Tuning a helical minibinder against a DUF4186 protein

The target is a DUF4186 domain-containing protein from Oxalobacter aliiformigenes, possibly just one domain of it: MKPTQKDFWEDSPNIASVPSPHDPVHSETPGTENFTIRHDHLVVLPDREHFFQERLVALSHSAFRNSFRLKQKELQYIQDKGLETVVRHAQDFVRTRLAPAKIPNDGKQTPMRGHPVFIAQHATGTCCRNCLRKWHGITPNTALSRQQQDYVVTMIMVWIQKQLNR

The starting design is a 63-residue minibinder: NRLDEFREAAKEFPGNSFAALMALILYSQAEERDGPDSFSPEEKRLARRALRRLERQFRRRQQ

The two are predicted to dock like this:
């Protein structure tokens, strides 16, 4: 018989992920015009890698986004669960918590700590629909397409991989 | 198509961590969309190899 084990993130409060009032929108919105996010998997792999590296650089210019790190507890979680499980969790969180066109308590759906994916979402501006608009040019009030969900998962996992390779 | 993208990423991953990550993500996305048996046994082995490479690099850096 397998006992059901509760992960530590399942007990975490849904702490608001709304950007703080002192998050300087003007200085942290580098070049979002012209962002037609290309989620096309047919784009050559080196161009896609370059795109995500440029997104990481843009995010690093925000003191708030650049403050997030995976610490020992999150690193241990990833080691214990494995990256395949973390990708699956990211897909589930994005599909259920972020993708709907209308989300109860929007801006509060991504905890500020706990699961490595939650931390990554705050670091990458994928934590709420307002942040998706600001950082990734994704229009609010329309459900995320499958391609947009795939993009968000990729952005999350690229950040996590960078943290793991420190 | 996704299988072709997965194979392209899998070819690159021995020396490219991004390619290994993309192979893992593409595999997971196709499995979610098309079901758990959407890949051949060989493609499943390639995905597990990409996963092991990423995790081995992680463990080495944590030491």
């Amino acid at each position: 018989m397998k006992p059901t084990q509760k992960d530590f993130w399942e007990d975490s409060p849904n702490i608001a992920s709304v950007p703080s009032p002192h998050d300087p929108v003007h200085s942290e919105t580098p070049g979002t015009e012209n962002f037609t996010i290309r989620h096309d998997h047919l784009v050559v792999l080196p161009d896609r890698e370059h795109f995500f590296q440029e997104r990481l650089v843009a995010l690093s210019h925000s003191a708030f986004r650049n403050s997030f790190r995976l610490k020992q507890k999150e690193l241990q979680y990833i080691q214990d669960k494995g990256l395949e499980t973390v990708v699956r969790h990211a897909q589930d969180f994005v599909r259920t918590r972020l993708a709907p066109a209308k989300i109860p308590n929007d801006g509060k759906q991504t905890p500020m700590r706990g699961h490595p994916v939650f931390i990554a979402q705050h670091a990458t501006g994928t934590c709420c629909r307002n942040c998706l608009r600001k950082w990734h040019g994704i229009t609010p009030n329309t459900a995320l397409s499958r391609q947009q969900q795939d993009y968000v998962v990729t952005m999350i996992m690229v950040w996590i991989q960078k943290q793991l390779n420190r | 198509n996704r299988l072709d993208e997965f194979r392209e990423a899998a070819k690159e991953f021995p020396g490219n961590s991004f390619a290994a990550l993309m192979a893992l993500i593409l595999y997971s996305q196709a499995e979610e969309r098309d079901g758990p048996d959407s890949f051949s046994p060989e493609e499943k082995r390639l995905a597990r190899r990409a996963l092991r490479r990423l995790e081995r690099q992680f463990r080495r850096r944590q030491q």

The site is mostly helical. The binder's second helix lays Phe18, Leu21, Met22, Leu24 and Ile25 across a surface that includes target Leu45, Phe52, Leu83, Val87, Met157 and Val158. Its third helix brings Leu51 and Leu54 against target Leu83, and Phe58 against target Leu75, Ile78, Gln79 and Leu164. The target also presents charged groups, among them Glu84, Asp92, Arg95, Arg146 and Asp150.

All structures and binding effects here are computed, not measured. Each variant is compared with its parent, the best design up to that point.

L51I, in the third helix, leaves predicted binding about the same. Leucine rests on target Leu83, whereas isoleucine rests on neighboring Glu84, and binder Glu12 loses touch with target Leu45. The two side chains are alike in size and hydrophobicity, which may be why the exchange matters little. The parent is kept.

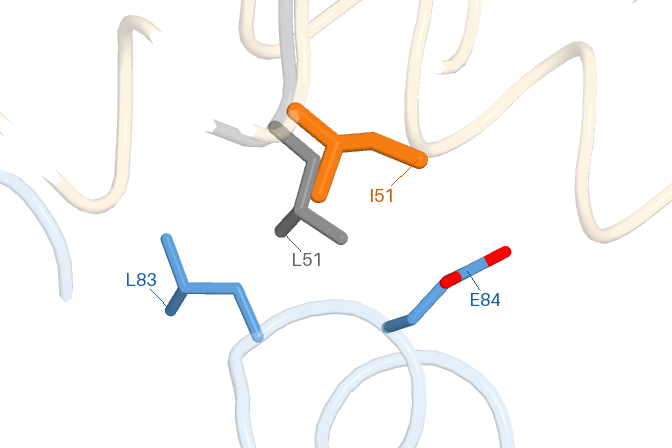
L51I beside target Leu83 and Glu84, with the old side chain in gray, the new one in orange and target residues in blue. The close-ups each come from a single predicted structure, whose polar contacts are dashed; the text counts only contacts that most of the models share.

E32Q, in the second helix, is predicted to be neutral. Glutamate forms a salt bridge with target Arg95 but also sits near the negative charge of target Asp92. Glutamine gives up both the attraction and the repulsion and hydrogen bonds to Asp92. These effects plausibly cancel, and the substitution is not adopted.

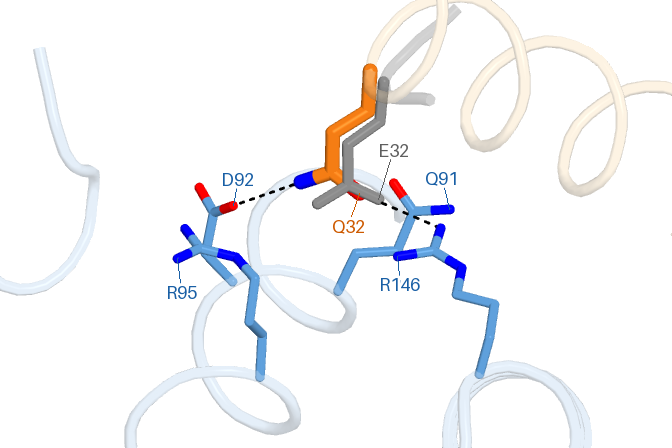
E32Q with target Gln91, Asp92, Arg95 and Arg146.

M22Q is expected to be a weaker binder. From the second helix, methionine lies against target Leu45 and Thr154, while glutamine contacts target Val43 instead. The salt bridge from binder Arg2 to target Asp150 also goes, although binder Gln57 gains a hydrogen bond to target Asn165. A polar amide is probably a poor replacement for a flexible, greasy chain here, so Met22 stays.

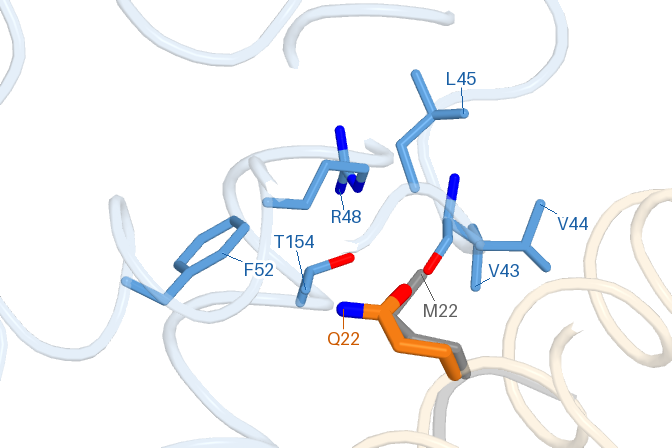
M22Q with target Val43, Leu45, Thr154 and their neighbors.

E32Y makes no appreciable difference to predicted binding. Tyrosine trades the salt bridge to target Arg95 for packing along target Gln91, Asp92 and Arg95, plus a hydrogen bond to Asp92. A fuller-looking interface need not be a better one, perhaps because covering polar groups costs them contact with water. The parent is unchanged.

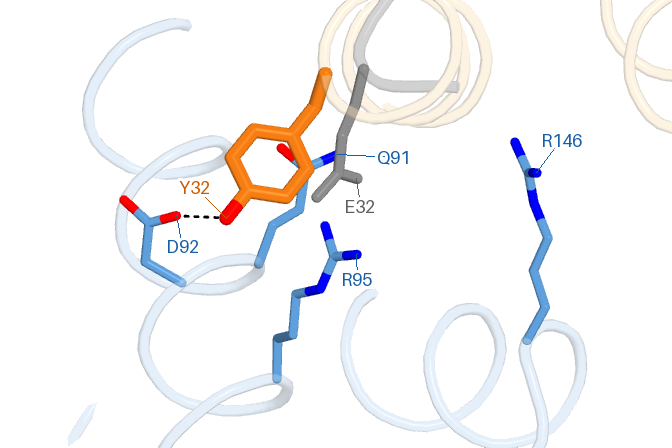
E32Y with target Gln91, Asp92, Arg95 and Arg146.

L54K brings a large predicted loss. In the parent, this third-helix leucine sits against target Leu83. The variant cannot be placed reliably on the target, so the lysine's contacts are unknown. A reasonable inference is that a charged group is costly where two hydrophobic side chains would otherwise meet. Leu54 is retained.

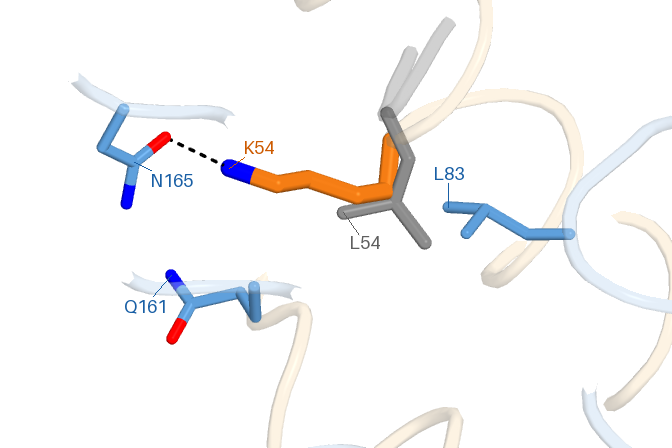
L54K with target Leu83, Gln161 and Asn165.

With R59K, expected binding holds level. The arginine, late in the third helix, only grazes target Gln79, and lysine makes no consistent contact. The charge is conserved and there seems to be little interaction to lose. The parent stands.

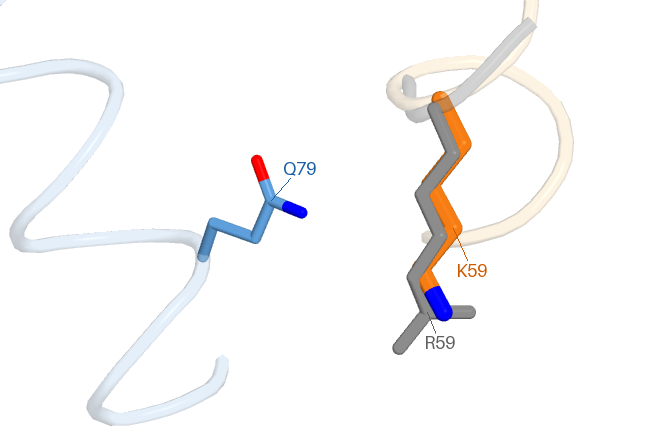
R59K with target Gln79.

E8M + E32P gives a predicted loss and is dropped. Binder Glu8, in the first helix, only brushes target Leu45, while Glu32 pairs with target Arg95. The variant's position on the target is too uncertain to read new contacts from. Proline lacks the backbone hydrogen that a helix uses for bonding, which makes it the natural suspect, but neither substitution is tested alone.

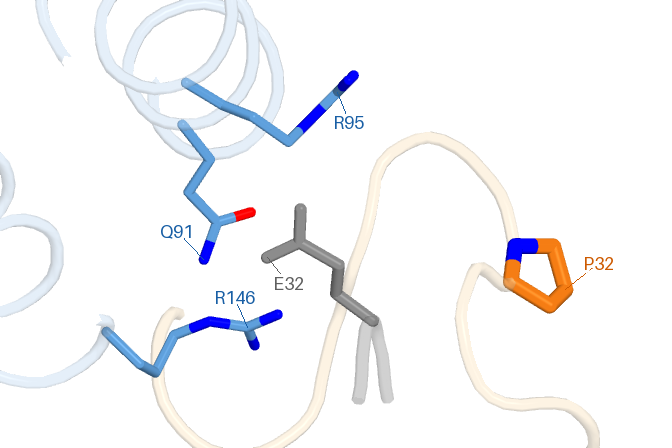
E32P, with the variant laid onto the parent's pose, near target Gln91, Arg95 and Arg146.

S28L is expected to be a stronger binder. The serine, in the second helix, hydrogen bonds to target Gln91; leucine instead settles against target Glu84 and Val87. A few contacts elsewhere disappear, including the hydrogen bond from binder Gln29 to target Asp150. Extending the helix's hydrophobic face over Val87 appears to be worth more than these polar bonds, for which water can compete. This variant becomes the parent.

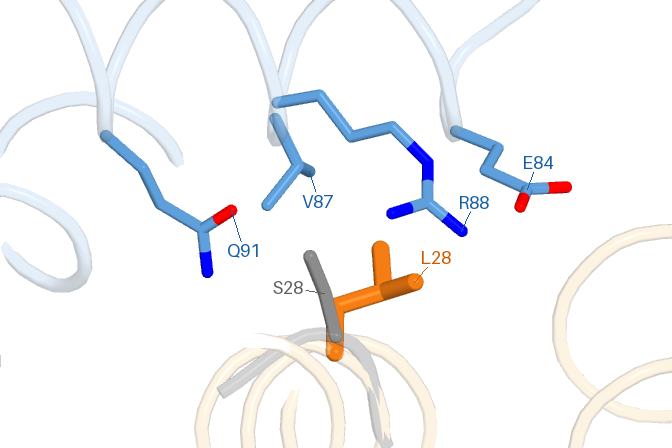
S28L with target Glu84, Val87, Arg88 and Gln91.

R2I + E32R + A47F + L51K yields a predicted gain. In the third helix, Phe47 reaches target Glu84, where alanine has no lasting contact. Lys51 exchanges leucine's contact with target Leu83 for packing and a salt bridge with Glu84. Arg32 still lies against target Gln91 and adds a hydrogen bond to target Gln149, though it swaps one like-charged target neighbor, Asp92, for another, Arg95. Binder position 2 has no stable contact in either this parent or the variant.

The better fit around Glu84 is an attractive explanation, especially as binder Glu31 no longer sits close to that negative charge, but the credit cannot be divided. All four substitutions pass into the new parent.

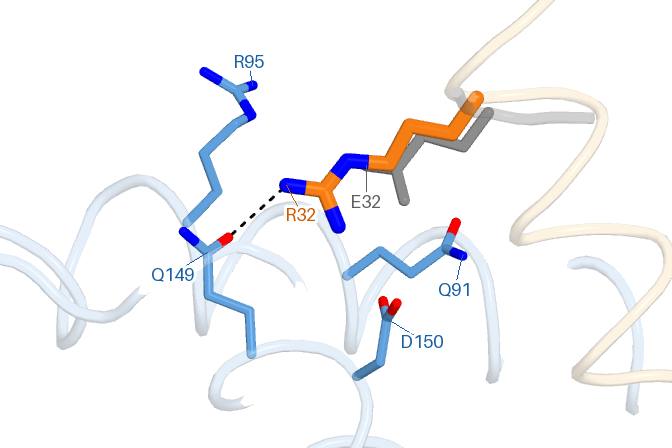
E32R with target Gln91, Arg95, Gln149 and Asp150.

A19V is expected to be a much weaker binder. The second-helix alanine only skims target Leu45, and valine finds no regular partner on the target, so direct contacts do not explain the result. Elsewhere, binder Glu12 and Phe18 lose target Leu45 and binder Leu21 loses target Gln161, while new contacts form, such as binder Phe13 with target Pro46. The bulkier, branched valine may disturb the binder's own packing and shift how it sits. Alanine stays.

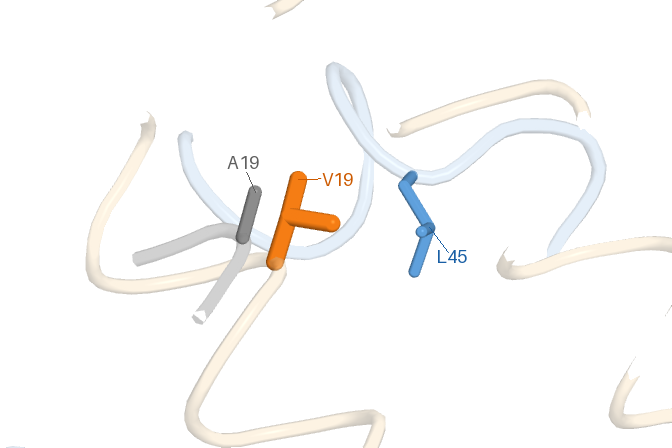
A19V with target Leu45.

For E31N + R33N, the result is a large predicted loss. In the parent, Glu31 forms a salt bridge with target Arg88, and Arg33 makes glancing contact with target Arg146. Neither asparagine engages the target consistently, and the bridge from binder Glu5 to target Arg48 also disappears. Lost charge pairing could be responsible, as could placing two poor helix formers in the second helix. Neither is kept.

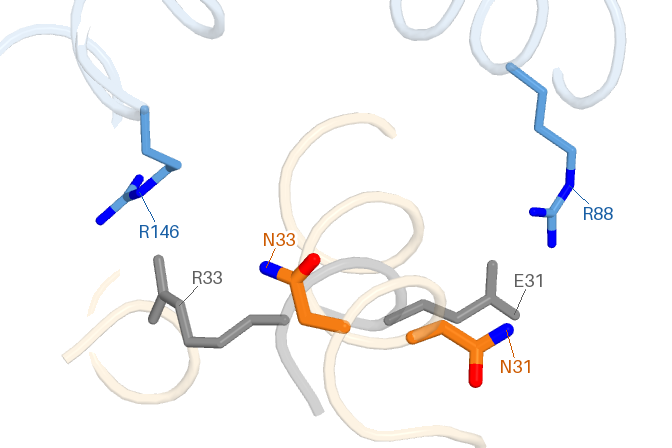
E31N + R33N with target Arg88 and Arg146.

E31R causes a steep predicted loss. The arginine finds a salt bridge with target Glu84, but it puts a positive charge beside target Arg88, the glutamate's former partner. Since binder Lys51 already pairs with Glu84, the new bridge may add little. This single substitution shows that position 31 matters in its own right, and the parent keeps its glutamate.

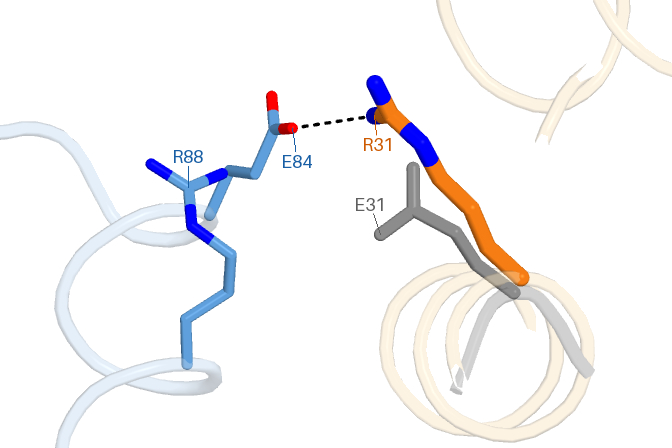
E31R with target Glu84 and Arg88.

Q29R + Q62S comes out as a predicted loss. In the second helix, Arg29 keeps glutamine's packing against target Asp150, adds a salt bridge to it and contacts target Arg146. Near the binder's end, Ser62 hardly reaches target Gln79, to which Gln62 hydrogen bonds. Binder Phe18 also parts from target Leu45, and binder Leu21 from target Gln161. The new bridge apparently fails to cover these costs, though either substitution could be at fault. Both are discarded.

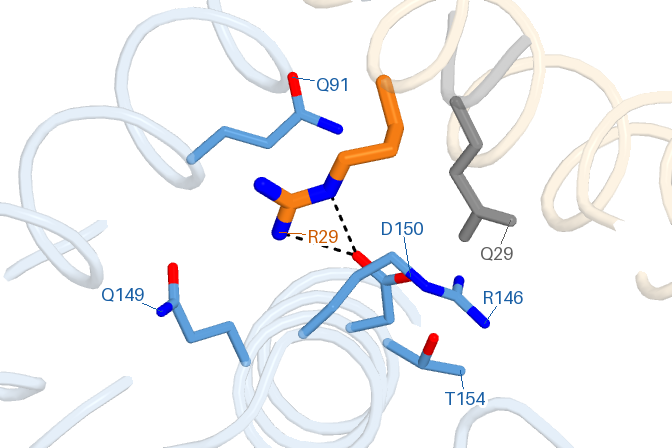
Q29R with target Gln91, Arg146, Gln149, Asp150 and Thr154.

F58I + R61S, both in the third helix, is expected to be a stronger binder. Phenylalanine contacts target Ile78, Gln79 and Leu164, whereas isoleucine contacts target Gln79 and Leu83. Arg61 reaches target Asn165 and Arg166 at the end of the chain; serine instead sits against target Leu164 and hydrogen bonds to its backbone. Binder Gln62 gains a hydrogen bond to the backbone of target Leu75. Smaller side chains may let this end of the helix seat better, although their separate effects are unknown. The pair is carried into the parent.

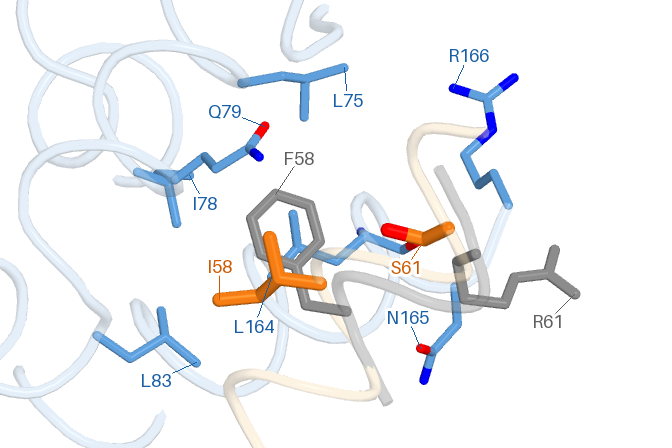
F58I + R61S with target Leu75, Ile78, Gln79, Leu83, Leu164, Asn165 and Arg166.

Q29S + S61A leads to a large predicted loss. Ser29 hydrogen bonds to target Asp150 in place of glutamine's packing. Ala61 still touches target Leu164 but has no hydroxyl to bond with its backbone, and the bridge from binder Glu5 to target Arg48 is lost. The missing hydroxyl is a plausible cause, but so is the shorter side chain at position 29. Gln29 and Ser61 remain.

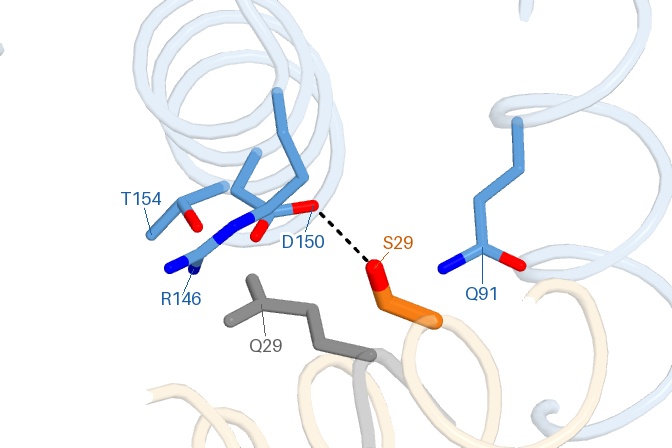
Q29S with target Gln91, Arg146, Asp150 and Thr154.

M22Q, made on the current parent, is expected to be a weaker binder. Glutamine now hydrogen bonds to target Thr154, but gives up methionine's packing against that residue and target Leu45. The backbone hydrogen bond from binder Ser17 to target Gln161 goes too. A predicted loss in two different backgrounds strengthens the inference that this spot prefers a hydrophobic side chain, and Met22 is kept.

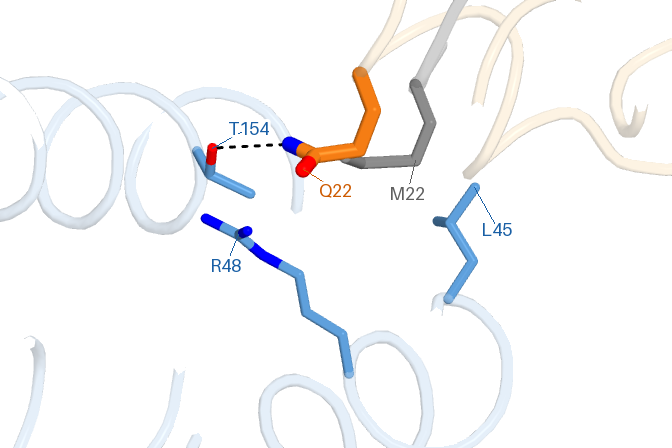
M22Q with target Leu45, Arg48 and Thr154.

The best design overall carries R2I + S28L + E32R + A47F + L51K + F58I + R61S. It is expected to be a much stronger binder than the starting design, and its interface is modelled with confidence.

Its sequence is: NILDEFREAAKEFPGNSFAALMALILYLQAERRDGPDSFSPEEKRLFRRAKRRLERQIRRSQQ

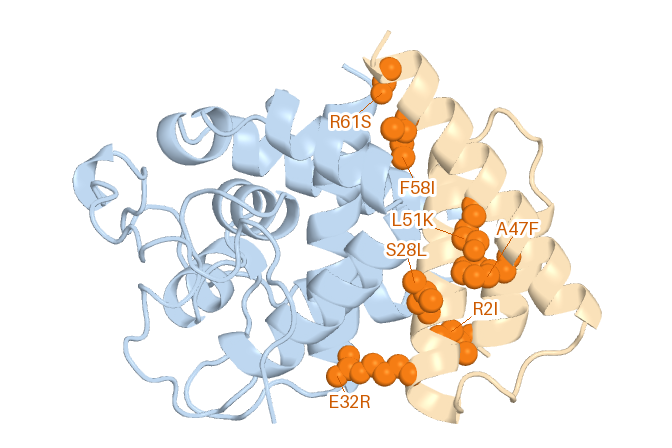
The final complex, with the target in pale blue, the binder in pale orange and side chains that differ from the start as orange spheres.

Against this target, the predictions favor a long hydrophobic face on the binder's second helix. Phe18, Leu21, Met22, Leu24, Ile25 and Leu28 cover the target from Leu45 and Phe52, across Thr154 and Met157, to Leu83 and Val87. Single substitutions support Met22 and Leu28, along with Leu54 in the third helix, which meets target Leu83. The case for the others rests on their modelled contacts.

Around that core, the predictions favor matched charges: binder Glu31 facing target Arg88 and, as part of a combined change, binder Lys51 with Phe47 at target Glu84. Toward the end of the third helix they favor the compact pair Ile58 and Ser61, with Ser61 and Gln62 bonding to the target's backbone. Binder position 32 accepts varied side chains, and position 59 takes lysine as readily as arginine.

The predictions argue against glutamine at binder position 22, lysine at 54, valine in place of the small Ala19 and a reversed charge at 31. Less certainly, since the evidence comes from paired substitutions, they also discourage proline at 32, asparagines at 31 and 33, and replacing Gln29. Above all, they favor keeping the hydrophobic face intact over adding a hydrogen bond or salt bridge at its expense.